# Refining a minibinder on the strands of an ABM domain

The surface this binder covers is made mostly of β-strands, with hydrophobic side chains in the middle and charged ones around the rim. It belongs to an ABM domain-containing protein from Roseobacteraceae.

Target sequence: MFIRRTTYRLKPDIDQPGFERDMRANIRPEAFEGFVSAAHVPNDDGSWTVVALWETKVEAMAALPRIRAEWDKVQHQLTAPPIVETAGVGVWEPG

Starting minibinder, 74 residues: MPFRPRSLDDAGDIVGIELRFDPERNSYYLELRTEDGELWALPFPSASQGELLRALAESGQAAIREYLARRRAQ

Folding the sequences together gives this model.
Amino acid sequence: MFIRRTTYRLKPDIDQPGFERDMRANIRPEAFEGFVSAAHVPNDDGSWTVVALWETKVEAMAALPRIRAEWDKVQHQLTAPPIVETAGVGVWEPG
Amino acid sequence: MPFRPRSLDDAGDIVGIELRFDPERNSYYLELRTEDGELWALPFPSASQGELLRALAESGQAAIREYLARRRAQ
């Protein structure tokens, strides 16, 4: 399994549940080989993290250009460009 | 404990997901176990979403079990 993390912040007038529904309709499992699911997690600072689960790393990496294109389509609803993890998961070592 | 970014491109397949809390950062992270036995951390900037993150971890672990079961059946 492989995990991708994307961080975004909606403009104040955008409805969060509606945005989530639209993104789920655009990024559906049947449209992306190996895509399992995604969850939207609110962060303490008012931004959101999407955690996307994939069956394999190869499939997740192969889908990345299409995933970026879907985010580009909704960028006008965001305060800034989304942070899409290019390697899938932002992994951290203890310092 | 400061985290430094790393790419999961260098890791094996994820076979375990568990929710952890880092008291030094006052935030949750997902502990990811890879097939080659490494442990990785996926941090979240959240101290308040423990129930949601636990449900995510449990759902992810269930999906891993189902994927691995399908692989064995092939």
């Amino acid at each position: 399994m492989f995990i991708r993390r994307t961080t975004y912040r909606l403009k104040p007038d955008i409805d969060q549940p509606g945005f989530e529904r639209d993104m789920r309709a655009n990024i559906r499992p049947e449209a992306f080989e190996g895509f399992v699911s995604a969850a939207h997690v609110p962060n303490d600072d008012g931004s959101w993290t999407v955690v996307a689960l994939w069956e394999t790393k190869v499939e997740a990496m192969a889908a990345l250009p299409r995933i970026r294109a879907e985010w580009d389509k909704v960028q006008h609803q965001l305060t800034a460009p989304p942070i899409v993890e290019t390697a899938g998961v932002g992994v951290w070592e203890p310092g | 404990m400061p985290f430094r970014p790393r790419s999961l491109d260098d890791a094996g397949d994820i076979v375990g997901i568990e929710l952890r809390f880092d008291p030094e950062r006052n935030s949750y992270y997902l502990e990811l176990r890879t097939e080659d036995g490494e442990l990785w951390a996926l941090p979240f900037p959240s101290a308040s979403q423990g129930e949601l993150l636990r449900a995510l971890a449990e759902s992810g672990q269930a999906a891993i079990r189902e994927y691995l079961a399908r692989r064995r059946a092939q």

All structures here are computed, and every effect on binding is a model's judgment of the interface, never a measurement.

At the outset, the binder's helix lies over the target's Val41 and Val51, its strands meet Ile3 and Arg5, and its N-terminal segment follows Val89 to Pro94. Each round makes substitutions in the incumbent, the leading design so far, and is judged against it.

## The helix and the neighboring sheet

Round 1 changes Leu52 to Glu, and the binder is predicted to grip the target better. The helix leucine rests against the target's Val41, whereas the glutamate only grazes Arg24 and Ala39. Elsewhere, binder Ile17 and Leu56 gain contacts while residues 43 to 45 lose some. An acid may suit this spot near an arginine, but no salt bridge appears, so the cause is uncertain. Glu52 is carried forward.

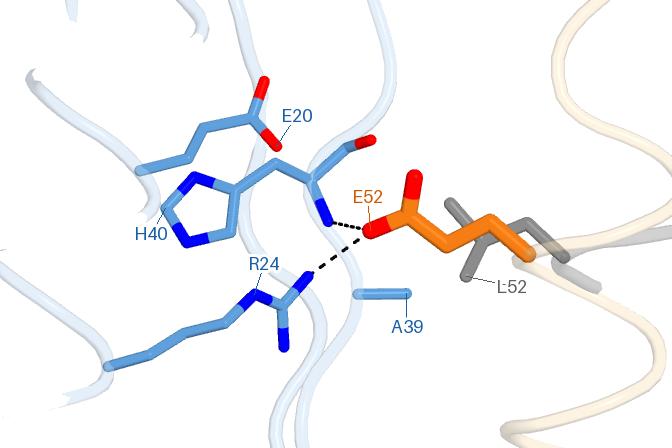
Leu52 to Glu near target Glu20, Arg24, Ala39 and His40, with the old binder laid onto the new pose, the old side chain gray, the new one orange and target residues blue. Only one of the repeated predictions is pictured each time, with dashes for its possible hydrogen bonds; the text counts only contacts that most of the models share.

Round 2 tries Leu32 to Gln, which I'd call a heavy loser for predicted binding. Both side chains reach from the binder's third strand to the target's Ile3. The contact survives, so the likely cost is placing a polar amide against a hydrocarbon surface.

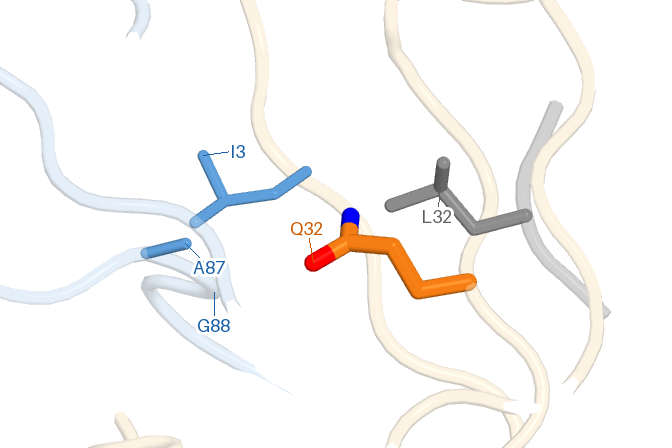
Leu32 to Gln, with target Ile3, Ala87 and Gly88.

In round 3, Pro45 to Tyr appears to leave the modelled binder far worse at binding. The loop proline sits against the target's Asn43, while tyrosine merely brushes Asp44. Proline restricts the backbone and may hold this loop in shape.

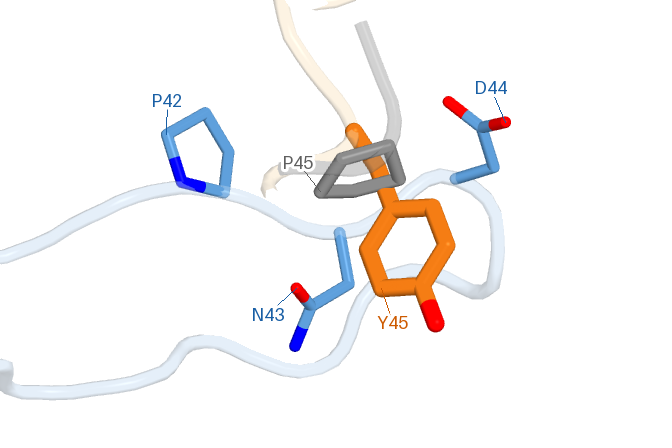
Pro45 to Tyr, with target Pro42, Asn43 and Asp44.

If Leu53 to Gly is introduced, as in round 4, the computed verdict is severe impairment. Leucine covers the target's Val41, and with glycine the model cannot place the binder reliably. Losing both a hydrophobic contact and a good helix-forming residue could explain this.

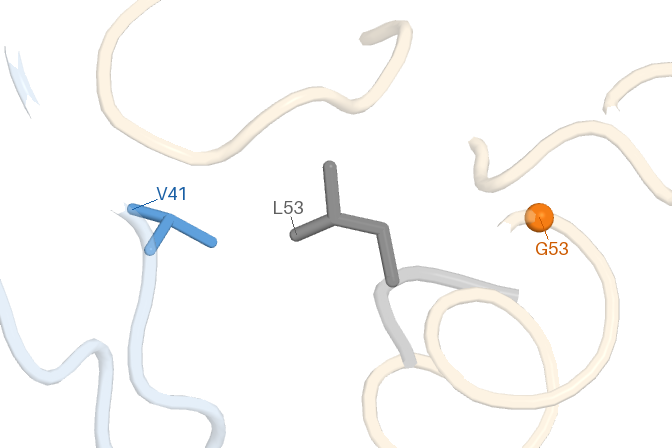
Leu53 to Gly beside target Val41, with the variant laid onto the earlier design's pose.

Given Leu39 to Ala in round 5, the model expects greatly diminished binding. This fourth-strand leucine only skims the target's Trp92, and alanine skims Pro94. Such faint contacts do not explain the drop, though leucine may help support the binder's own fold.

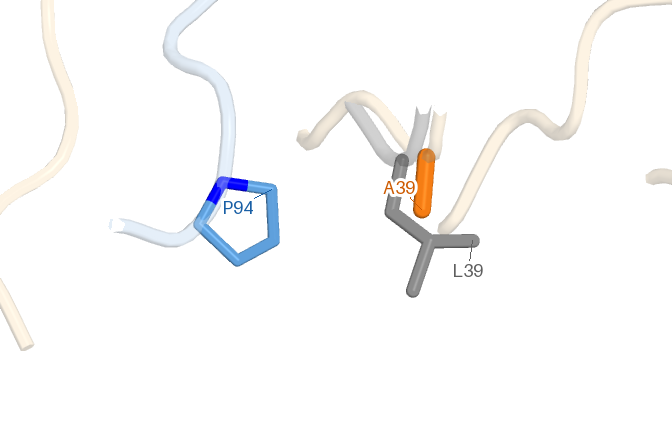
Leu39 to Ala, with target Pro94.

Round 6 changes Glu52 to Ala, and predicted binding is poorer. Alanine makes glancing contact with the target's Ala39 and Val41 and no longer reaches Arg24. Glutamate now outranks both leucine and alanine, which suggests that it offers more than just removing the leucine.

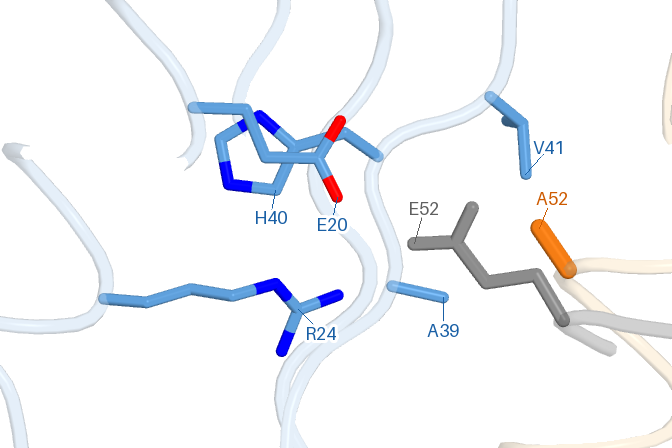
Glu52 to Ala, with target Glu20, Arg24, Ala39, His40 and Val41.

## The strands facing the target's N-terminus

With Ile14 to Val in round 7, the binder's predicted grip weakens. Either residue forms a backbone hydrogen bond with the target's Met1 and nestles against it, but only isoleucine also reaches Ile3. Valine is one carbon shorter, apparently enough to matter.

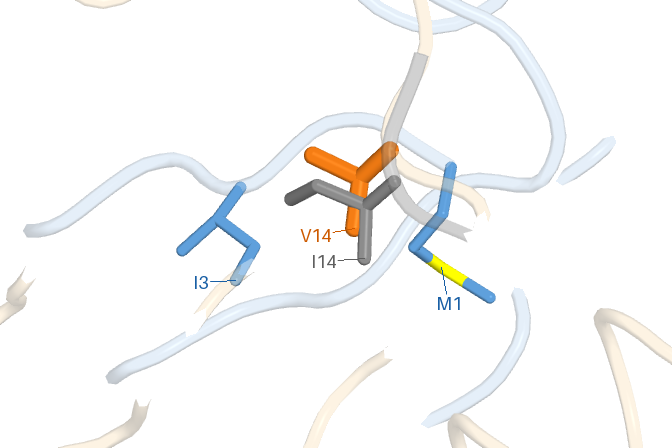
Ile14 to Val, with target Met1 and Ile3.

Round 8 combines Asp9 to Asn, Leu32 to Phe, Leu39 to Ile and Pro43 to Thr, a set I'd call a loser for predicted binding. Where Asp9 has only faint contacts, Asn9 meets the target's Phe2, Ile3 and Ala87 and hydrogen-bonds to the backbone of Ile3 and Thr86. The other three positions keep much the same contacts, while binder Leu8, Ile17 and Tyr29 each lose one. No single substitution can be blamed, but new hydrogen bonds evidently do not guarantee a gain.

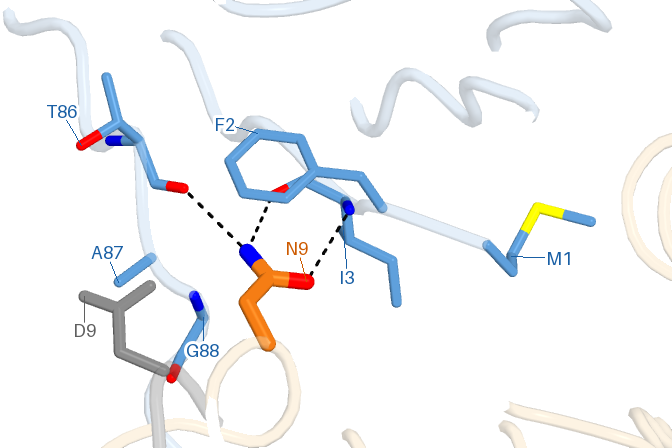
Asp9 to Asn near target Met1 to Ile3 and Thr86 to Gly88, with the old binder laid onto the new pose.

In round 9, Leu42 to Asp appears to make the modelled binder much worse at binding. The fourth-strand leucine lies against the target's Arg5. Aspartate keeps that contact, adds a salt bridge to it and touches Val89, although binder Ile14 loses the target's Ile3. The ion pair probably cannot repay the cost of stripping water from a charge among hydrophobic neighbors.

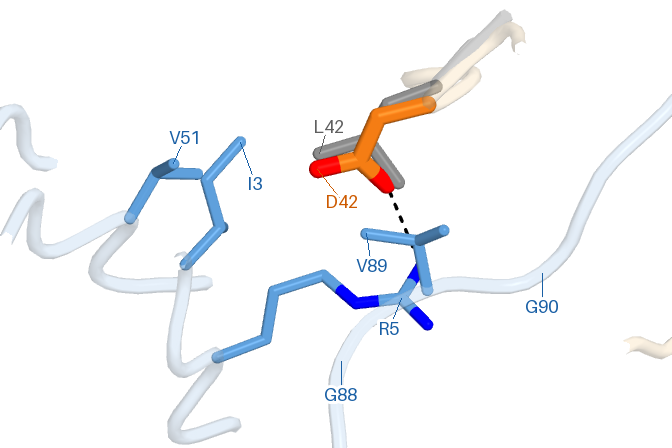
Leu42 to Asp, with target Ile3, Arg5, Val51 and Gly88 to Gly90.

If Leu42 to Ala is introduced instead, in round 10, the computed verdict is again severe impairment. The model finds no dependable binding arrangement. Alanine carries no charge, so the two rounds together suggest that this position needs leucine's hydrophobic bulk, which can lie along the carbon stem of the target's Arg5.

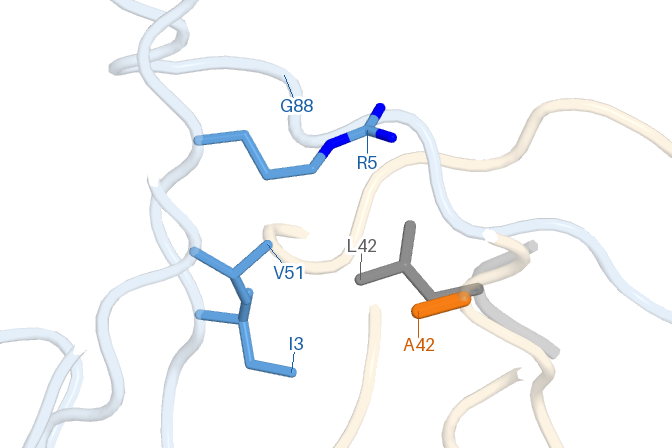
Leu42 to Ala, with target Ile3, Arg5, Val51 and Gly88.

## The middle of the helix

Given Gly60 to Tyr in round 11, the model expects improved binding. Glycine scarcely reaches the target's Met1 and Leu53. Tyrosine settles against Ser37, Val51 and Leu53 and hydrogen-bonds to the backbone of Ser37, Ala39 and Val51. Contacts shift elsewhere too, with binder Arg6 gaining a backbone bond to the target's Gly88 and Leu32 losing touch with Ile3. The ring probably fills space that glycine leaves empty, and may also steady the helix. This design becomes the incumbent.

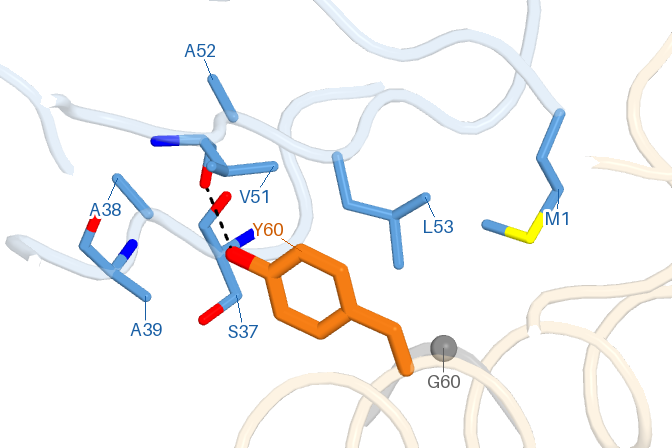
Gly60 to Tyr, with target Met1, Ser37 to Ala39 and Val51 to Leu53.

Round 12 makes Leu56 to His, and predicted binding is far poorer. One helical turn before Tyr60, leucine spans the target's Ala39 and Val51, but histidine retains only Ala39. A flat, polar ring seems ill suited to this hydrophobic patch.

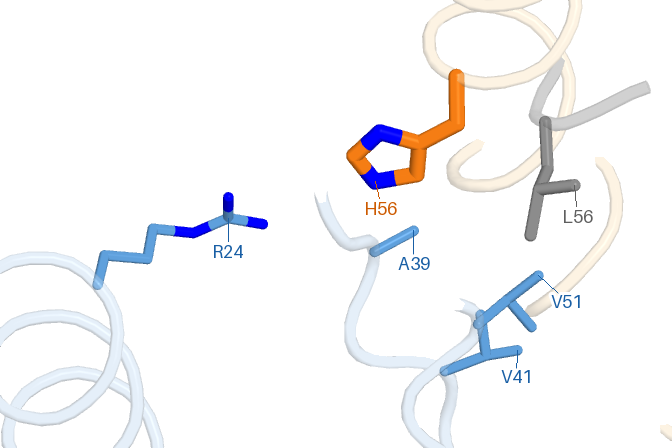
Leu56 to His, with target Arg24, Ala39, Val41 and Val51.

## The binder's N-terminus and positions along the helix

Round 13 brings Phe3 to Ser, Arg6 to Leu, Glu52 to Ile and Tyr67 to Trp, and the predicted grip is about the same. Ser3 gives up phenylalanine's contacts with the target's Gly90 and Val91, and Leu6 lacks the backbone bond to Gly88. Ile52 sits more closely against Val41 and Pro42 than glutamate does, while Trp67 keeps tyrosine's partners, Met1 and Glu55. Gains and losses may cancel, or each may be small. The incumbent stays.

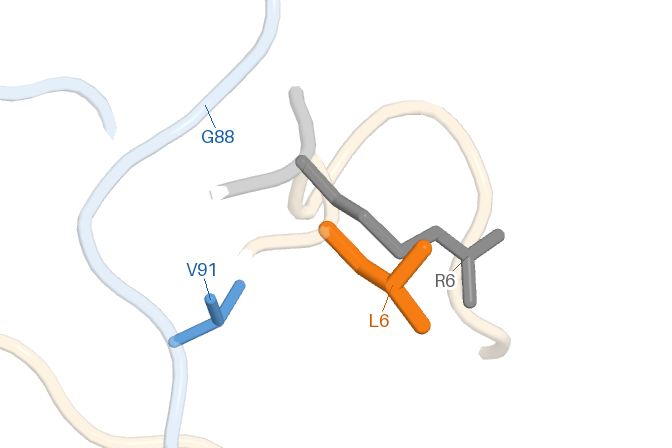
Arg6 to Leu, with target Gly88 and Val91.

Round 14 tries Met1 to Pro, Phe3 to Trp, Gln49 to Asn and Tyr67 to His, which I'd call neutral for predicted binding. Pro1 still meets the target's Trp92, and Trp3 keeps Gly90 while trading Val91 for Trp92. The shorter Asn49 retains a hydrogen bond to the backbone of Pro42 but loses Val41 and Asn43. His67 preserves both of tyrosine's contacts. The set is tolerated but not adopted.

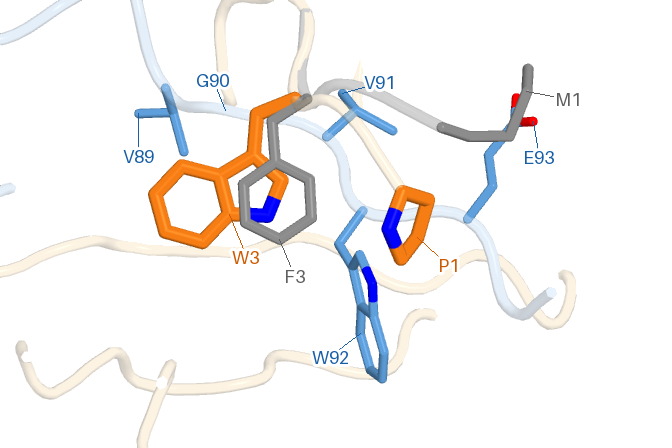
Phe3 to Trp and Met1 to Pro, with target Val89 to Glu93.

In round 15, Pro2 to Arg, Arg4 to Val, Ala47 to Pro and Tyr60 to Phe together appear to leave the modelled binder better at binding. Pro2 only grazes the target's Trp92, whereas Arg2 forms a salt bridge with Glu93. Val4, a good strand former, replaces arginine's loose contacts with a backbone hydrogen bond to Val91 and a contact with Glu93. Pro47 brushes Asp44, where alanine has no lasting partner.

Phe60 gives up tyrosine's hydrogen bonds and lies among the target's Ile3, Val51, Ala52 and Leu53. The hydroxyl therefore seems dispensable in this setting, although none of the four substitutions can be credited alone. All are carried forward.

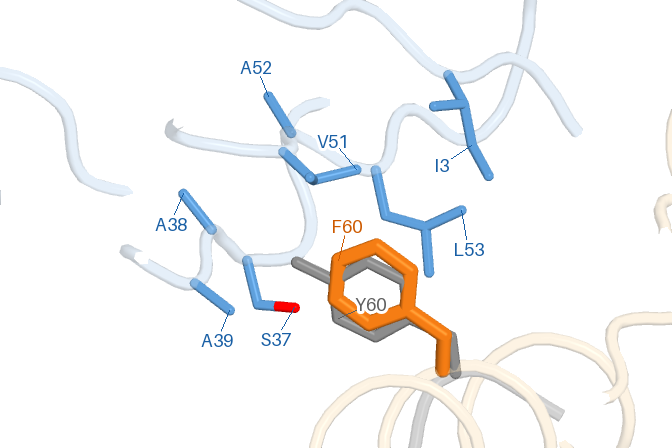
Tyr60 to Phe, with target Ile3, Ser37 to Ala39 and Val51 to Leu53.

If Tyr67 to Phe is introduced, in round 16, the computed verdict is essentially no change. Both rings lie against the target's Met1 and Glu55, so the hydroxyl seems to add little. The incumbent keeps its tyrosine.

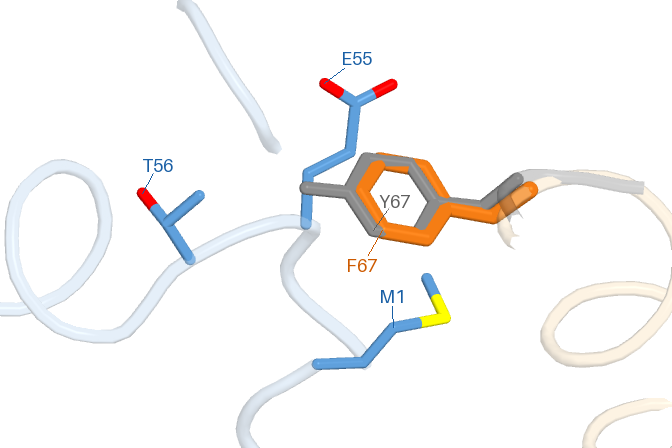
Tyr67 to Phe, with target Met1, Glu55 and Thr56.

## What this target wants

The best design overall comes from round 15. It carries Pro2 to Arg, Arg4 to Val, Ala47 to Pro, Leu52 to Glu and Gly60 to Phe. Its interface is modelled with confidence, and its predicted binding is far better than that of the start.

Final sequence: MRFVPRSLDDAGDIVGIELRFDPERNSYYLELRTEDGELWALPFPSPSQGEELRALAESFQAAIREYLARRRAQ

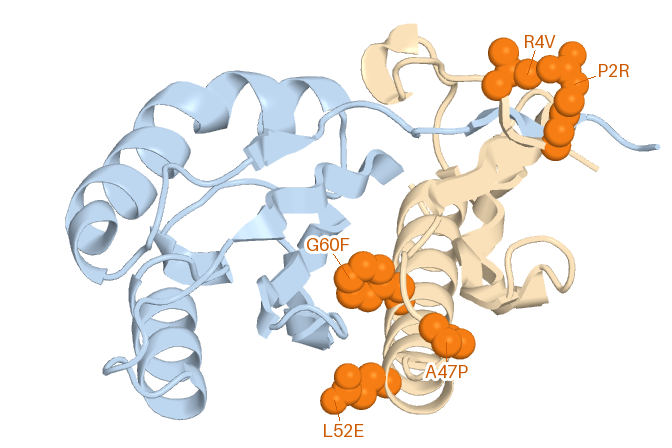
The whole final complex, with the target pale blue, the binder pale orange and side chains that differ from the start as orange spheres.

Above all, the predictions favor hydrophobic cover for the target's strands. On the binder's helix, that means Leu53 over Val41, Leu56 over Ala39 and Val51, and an aromatic ring at position 60 against Val51 and Leu53. On its sheet, it means Ile14 and Leu32 against the target's Ile3, Leu42 along Arg5, and Leu39 beside Trp92. Pro45 is worth keeping in the loop by the target's Asn43.

At the rim, the predictions favor glutamate over leucine or alanine at binder position 52, though isoleucine is tolerated alongside other changes. Arg2 facing the target's Glu93 and Val4 pairing with Val91 are supported only as part of a group. Binder position 67 appears to accept several aromatic rings.

The changes to avoid, on these predictions, are shrinking the central hydrophobic side chains or making them polar, even when doing so offers a salt bridge.